Client: The target is bacterial 5-hydroxyisourate hydrolase: MATATSVSTHILDTSLGRPAPGVPVELSVRPAGGADWAAHAASRTDPDGRCKDLPALPEGTTHVRLRFETESRGPFFPEVTVVFAVEPGEHYHVPLLLTPFGYSVYRGS

The starting minibinder is: SEEERVHRILMRMAEVAEEYADSPDEVIRRIRELSKQLPGTDLVMAFNLNGKTLLIFTQRDGELTVERIDQ

Backbone model:
């Protein structure tokens, strides 16, 4: 069985040095050819600041959009949206680090 | 762990952005130096410096680019 493409995230509030629980996360997907984004999943970070329950991406997905609702964590960035390309059978761990007036997003291992 | 190491370096970058917020050029210089410790990490960072300057850093394949938007 081919390995499904999957996404996870981890949100850390660096101003407190703590995970950021309860942050809404929306996952949308897009196939090749520039079709509109299709909503795939919505979740919230768990007490450890993680989303591990996002379902595997549909076959044919070439791009992913993660939308983080960050309004409760700072006034300047009420949301952070990250779009990235994916390859079949890969796992993408994409943490978000928040500060009061900044953020960092990277692909983890 | 590697994740902990990456978070520590990214936290240091955030500290630099806060500490030197009145000097965007100093922030850029220091973050560029720190990014050398993350050569294999693809990342995007955004820092709002005192409501006056937005810096956006993108690193891909070891190459850091910076966009500066003055407000």
């Amino acid at each position: 069985m081919a390995t499904a493409t999957s996404v996870s995230t981890h949100i850390l509030d660096t101003s407190l040095g703590r995970p950021a629980p309860g942050v809404p996360v929306e996952l949308s997907v897009r196939p090749a050819g520039g079709a509109d984004w299709a909503a795939h999943a919505a979740s919230r970070t768990d007490p450890d600041g993680r989303c591990k329950d996002l379902p595997a991406l549909p076959e044919g997905t070439t791009h992913v959009r993660l939308r983080f609702e960050t309004e409760s964590r700072g006034p300047f960035f009420p949301e952070v949206t990250v779009v990235f390309a994916v390859e079949p059978g890969e796992h993408y761990h994409v943490p978000l680090l928040l500060t009061p007036f900044g953020y960092s997003v990277y692909r983890g291992s | 762990s590697e994740e902990e190491r990456v978070h520590r370096i990214l936290m240091r970058m955030a500290e630099v952005a806060e500490e030197y917020a009145d000097s965007p050029d100093e922030v850029i210089r220091r973050i560029r130096e720190l990014s050398k410790q993350l050569p294999g990490t693809d990342l995007v960072m955004a820092f709002n410096l005192n409501g006056k300057t937005l810096l956006i850093f993108t690193q891909r394949d070891g190459e850091l680019t910076v966009e500066r938007i003055d407000q």

Consultant: All structures and binding effects here are model predictions, with no assay behind them.

Client: The first trial changes binder Glu3 to Arg in the first helix, plus Ala46 to Ile and Asn48 to Gly in the first strand. What happens?

Consultant: Predicted binding is much weaker, and no reliable complex emerges. Originally, Glu3 forms a salt bridge with target Arg50, Ala46 rests against target Tyr103, and Asn48 meets target Phe76 and Phe101. Arginine could repel Arg50 and glycine could loosen the strand, but the effects cannot be separated.

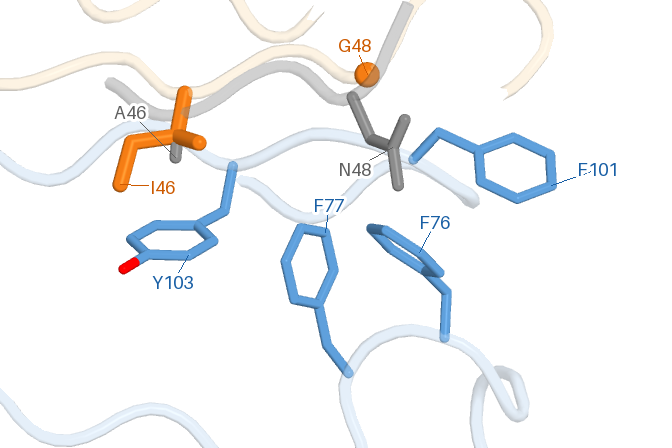
Ala46 to Ile and Asn48 to Gly near target Phe76, Phe101 and Tyr103, with old side chains gray, new ones orange and target residues blue. These views use one predicted model apiece and draw its polar contacts as dashes; the text counts only contacts that most of the models share.

Client: What about Leu43 to Phe, in the binder's first strand?

Consultant: Predicted affinity decreases sharply. Leucine lies against target Tyr106, whereas the phenylalanine variant cannot be placed with confidence. A rigid ring may be too bulky here.

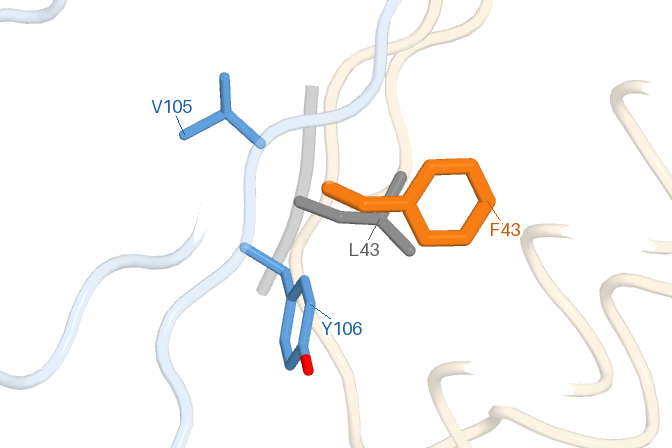
Leu43 to Phe beside target Val105 and Tyr106.

Client: And binder Glu3 to Ile?

Consultant: This is predicted to diminish binding greatly, leaving the binder's position uncertain. Isoleucine can reproduce neither the salt bridge to target Arg50 nor glutamate's hydrogen bond to target His93, which probably explains the loss.

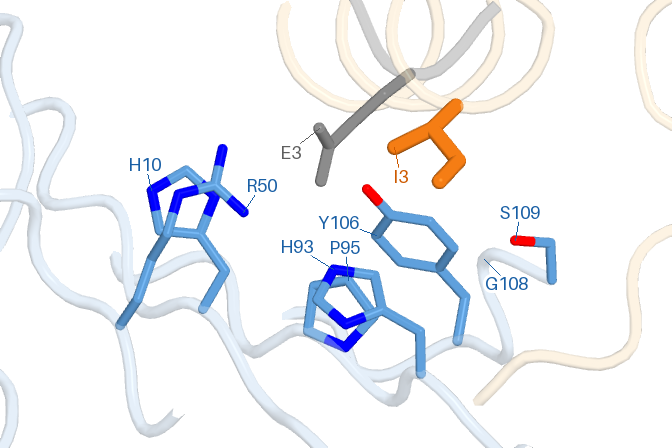
Glu3 to Ile near target His10, Arg50 and His93.

Client: How does Glu3 to Met compare with the starting binder?

Consultant: Predicted binding is weaker, again without a dependable arrangement. Methionine is flexible but uncharged, so this polar patch seems to want the carboxylate. The starting design remains the current lead.

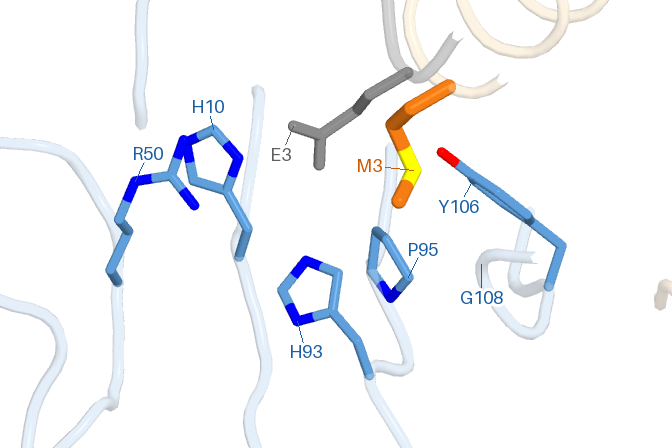
Glu3 to Met near target His10, Arg50 and His93.

Client: Suppose the binder takes Leu10 to Met in the first helix, Phe47 to Tyr in the first strand and Leu54 to Tyr in the second.

Consultant: Predicted affinity decreases. Leu10 touches target Leu97, Ser104 and Tyr106, while methionine keeps only Tyr106. Position 47 still meets target Gly102, and position 54 grazes target Phe76 instead of Phe77. Reduced helix packing may matter, though no substitution is isolated.

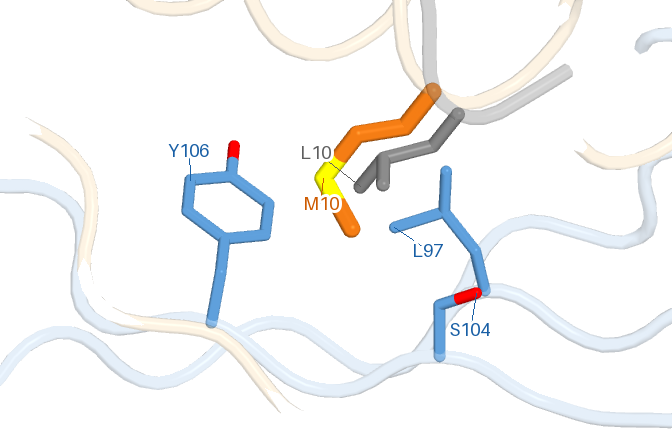
Leu10 to Met beside target Leu97, Ser104 and Tyr106.

Client: What does His7 to Glu do in the binder's first helix?

Consultant: It is predicted to boost binding, and enters the current lead. Glutamate preserves histidine's contact with target Leu97 and hydrogen bond to Tyr106, while also reaching target Leu12 and hydrogen bonding to target His10. That new bond plausibly outweighs the contacts lost between binder Leu10 and target Ser104, and binder Phe47 and target Gly102.

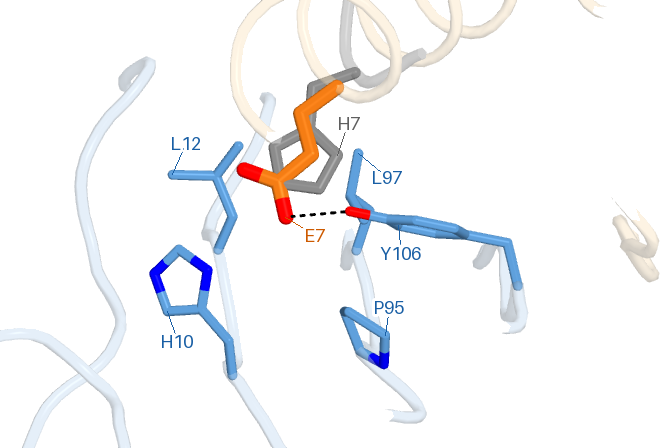
His7 to Glu among target His10, Leu12, Leu97 and Tyr106.

Client: And Met45 to Lys, in the binder's first strand?

Consultant: Predicted binding is far weaker. Methionine sits against target Ser104, but with lysine no trustworthy complex appears. Burying a charge there may be costly.

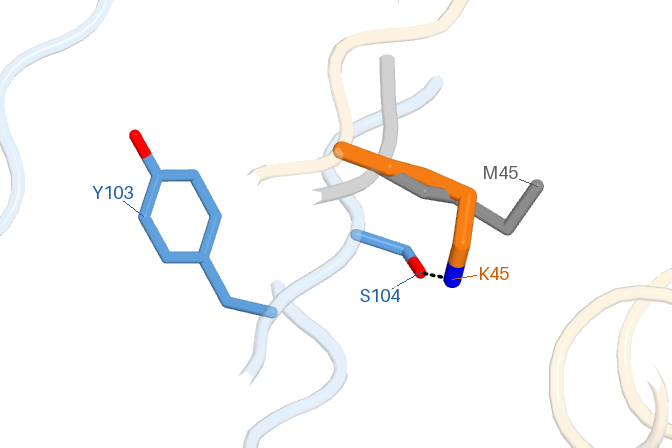
Met45 to Lys near target Tyr103 and Ser104.

Client: How about Val6 to Ile, in the binder's first helix?

Consultant: Predicted affinity increases, so Ile6 joins Glu7 in the current lead. Both valine and isoleucine lean on target Tyr106. The extra carbon may cover the ring better, although the contacts alone do not explain the gain.

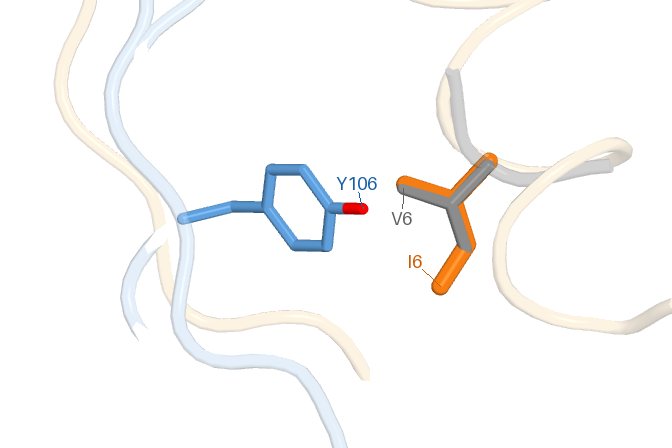
Val6 to Ile beside target Tyr106.

Client: What if the binder now reverts Glu7 to His?

Consultant: Predicted affinity decreases steeply, and Glu7 stays. Histidine hydrogen bonds to target Tyr106 and touches Leu12, but loses the bond to target His10, supporting that bond's importance. Elsewhere, binder Ala14 gains contact with target Thr99, and binder Met11 loses target Leu12.

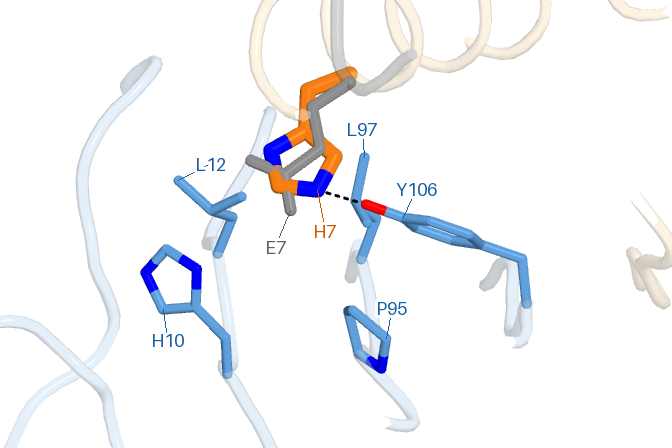
Glu7 to His among target His10, Leu12, Leu97 and Tyr106.

Client: What comes of Val44 to Leu, in the binder's first strand?

Consultant: Predicted binding is about the same, so valine stays. Either residue makes a backbone hydrogen bond with target Val105, and such strand pairing need not depend much on the side chain.

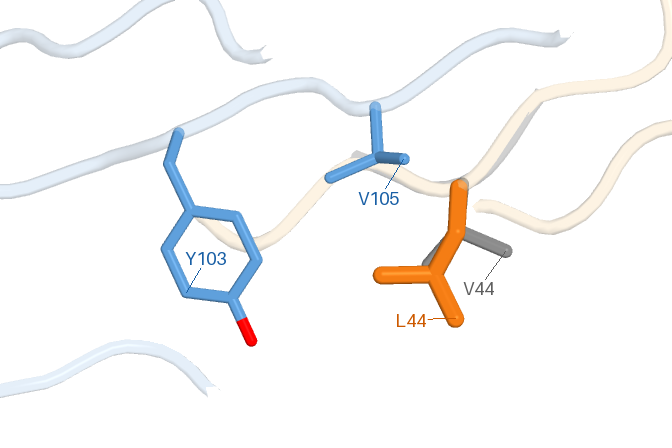
Val44 to Leu near target Tyr103 and Val105.

Client: And Glu18 to Trp, further along the binder's first helix?

Consultant: The substitution is predicted to diminish binding greatly. Glutamate has no steady partner on the target, whereas tryptophan reaches target Thr99 and Pro100, and binder Ala14 also meets Thr99. These additions do not explain the loss, but they show that more contact need not help.

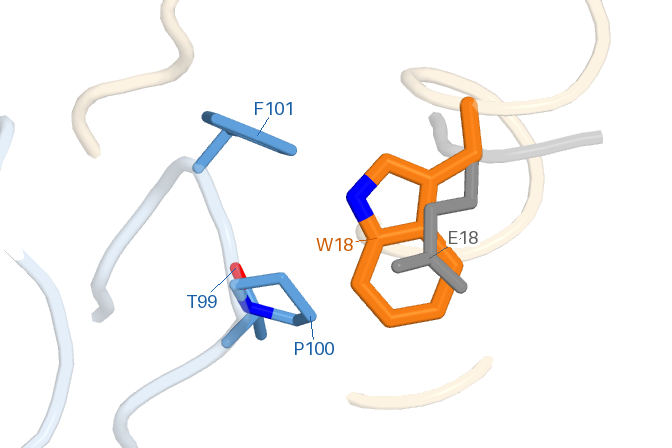
Glu18 to Trp near target Thr99, Pro100 and Phe101.

Client: Another trial combines Glu3 to Ile, Glu7 to Lys and Leu10 to Met in that helix. How does it fare?

Consultant: Predicted binding is much weaker, with no reliable placement. The binder gives up the carboxylates facing target Arg50 and His10, along with the leucine against target Leu97 and Tyr106. Glu3 to Ile is already damaging alone, so lysine's share is unknown.

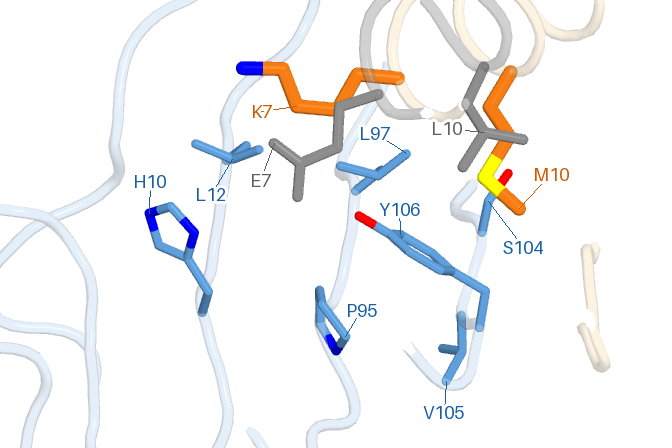
Glu7 to Lys and Leu10 to Met near target His10, Leu97 and Tyr106.

Client: What about binder Leu43 to Met?

Consultant: Predicted affinity is essentially unchanged, and leucine stays. Methionine keeps the contact with target Tyr106. Given the phenylalanine result, this site seems to accept nonaromatic hydrophobic side chains of about leucine's size.

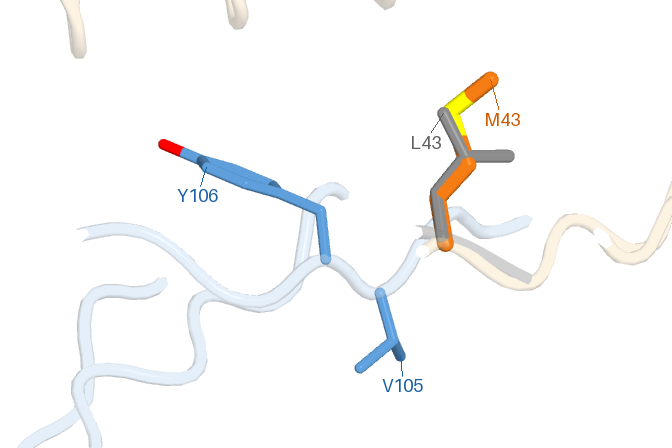
Leu43 to Met beside target Val105 and Tyr106.

Client: What happens with Met11 to Arg in the binder's first helix, plus Ala46 to Val and Asn48 to Val in its first strand?

Consultant: Predicted binding is stronger, and all three enter the current lead. Met11 touches target Leu12 and Thr14, while arginine retains only Thr14. Position 46 keeps its packing and backbone bond with target Tyr103, and position 48 still touches target Phe76 and bonds to the backbone of Phe101. Valine favors strands and arginine suits exposed surfaces, but the contacts reveal no clear cause.

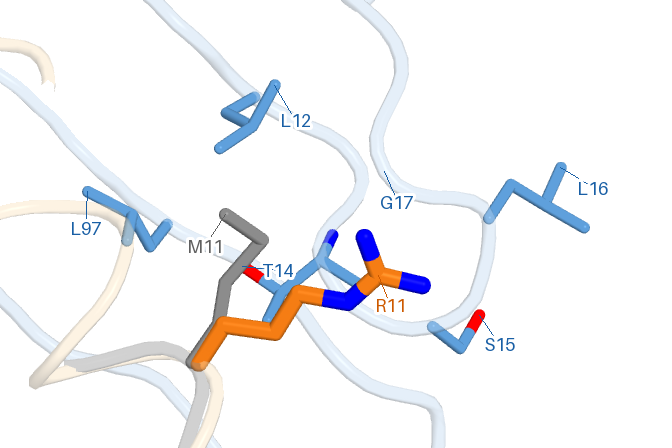
Met11 to Arg near target Leu12 and Thr14.

Client: And reverting only binder Val46 to Ala?

Consultant: Predicted binding holds about level, with the same packing and backbone bond to target Tyr103. Val46 stays, but the preceding gain probably owes more to Arg11, Val48 or both.

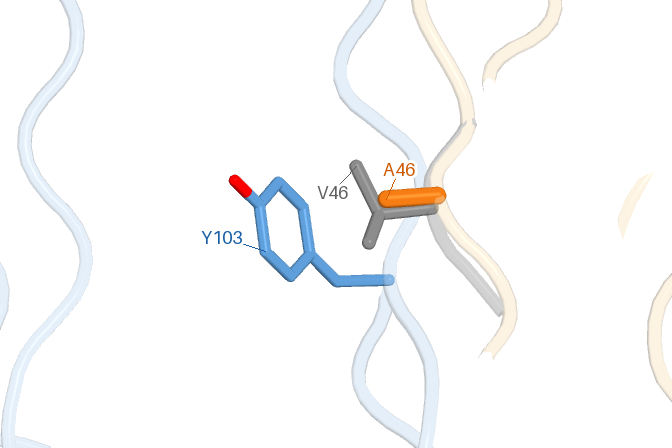
Val46 to Ala beside target Tyr103.

Client: How does binder Met45 to Trp fare?

Consultant: Predicted affinity decreases greatly. Tryptophan touches target Ser104 just as methionine does, so the contacts leave this unexplained. Its large ring may fit poorly beside the paired strands.

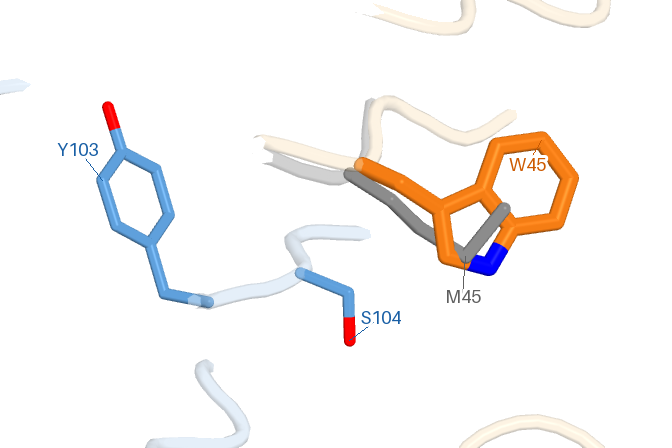
Met45 to Trp near target Tyr103 and Ser104.

Client: And binder Met45 to Leu?

Consultant: Predicted binding barely changes, so methionine stays. Leucine maintains the contact with target Ser104, which binder Leu10 also regains. Set beside lysine and tryptophan, this suggests a preference for a medium-sized, uncharged side chain.

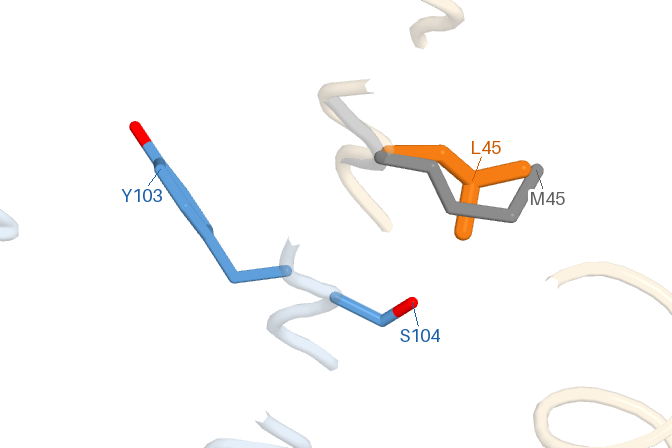
Met45 to Leu near target Tyr103 and Ser104.

Client: Which design is best overall?

Consultant: It carries Val6 to Ile, His7 to Glu, Met11 to Arg, Ala46 to Val and Asn48 to Val. Its predicted binding is much stronger than the starting design's, and its interface is modelled with confidence.

Its sequence is: SEEERIERILRRMAEVAEEYADSPDEVIRRIRELSKQLPGTDLVMVFVLNGKTLLIFTQRDGELTVERIDQ

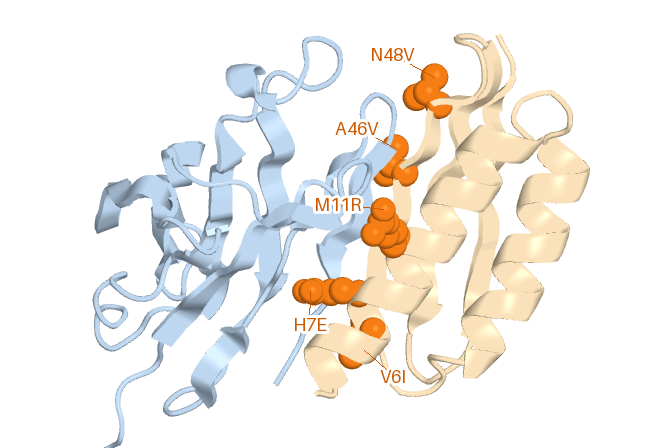
The whole final complex, with the target pale blue, the binder pale orange and side chains that differ from the start as orange spheres.

Client: So what does this target want from a binder?

Consultant: The predictions favor a helix with glutamates at positions 3 and 7. In the final design, Glu3 pairs with target Arg50 and hydrogen bonds to His10 and His93, while Glu7 bonds to target His10 and Tyr106. They also favor aliphatic packing around target Tyr106, supplied by binder Ile6, Leu10 and either leucine or methionine at 43.

Alongside the helix, binder residues 42, 44, 46 and 48 pair through their backbones with target Arg107, Val105, Tyr103 and Phe101, respectively. Valine or leucine suits binder position 44, methionine or leucine suits 45, and alanine or valine suits 46. Arg11 and Val48 are favored together, with their separate effects unresolved.

The predictions argue against replacing the binder's Glu3 with a hydrophobic residue, and against histidine at 7, tryptophan at 18, phenylalanine at 43, and lysine or tryptophan at 45.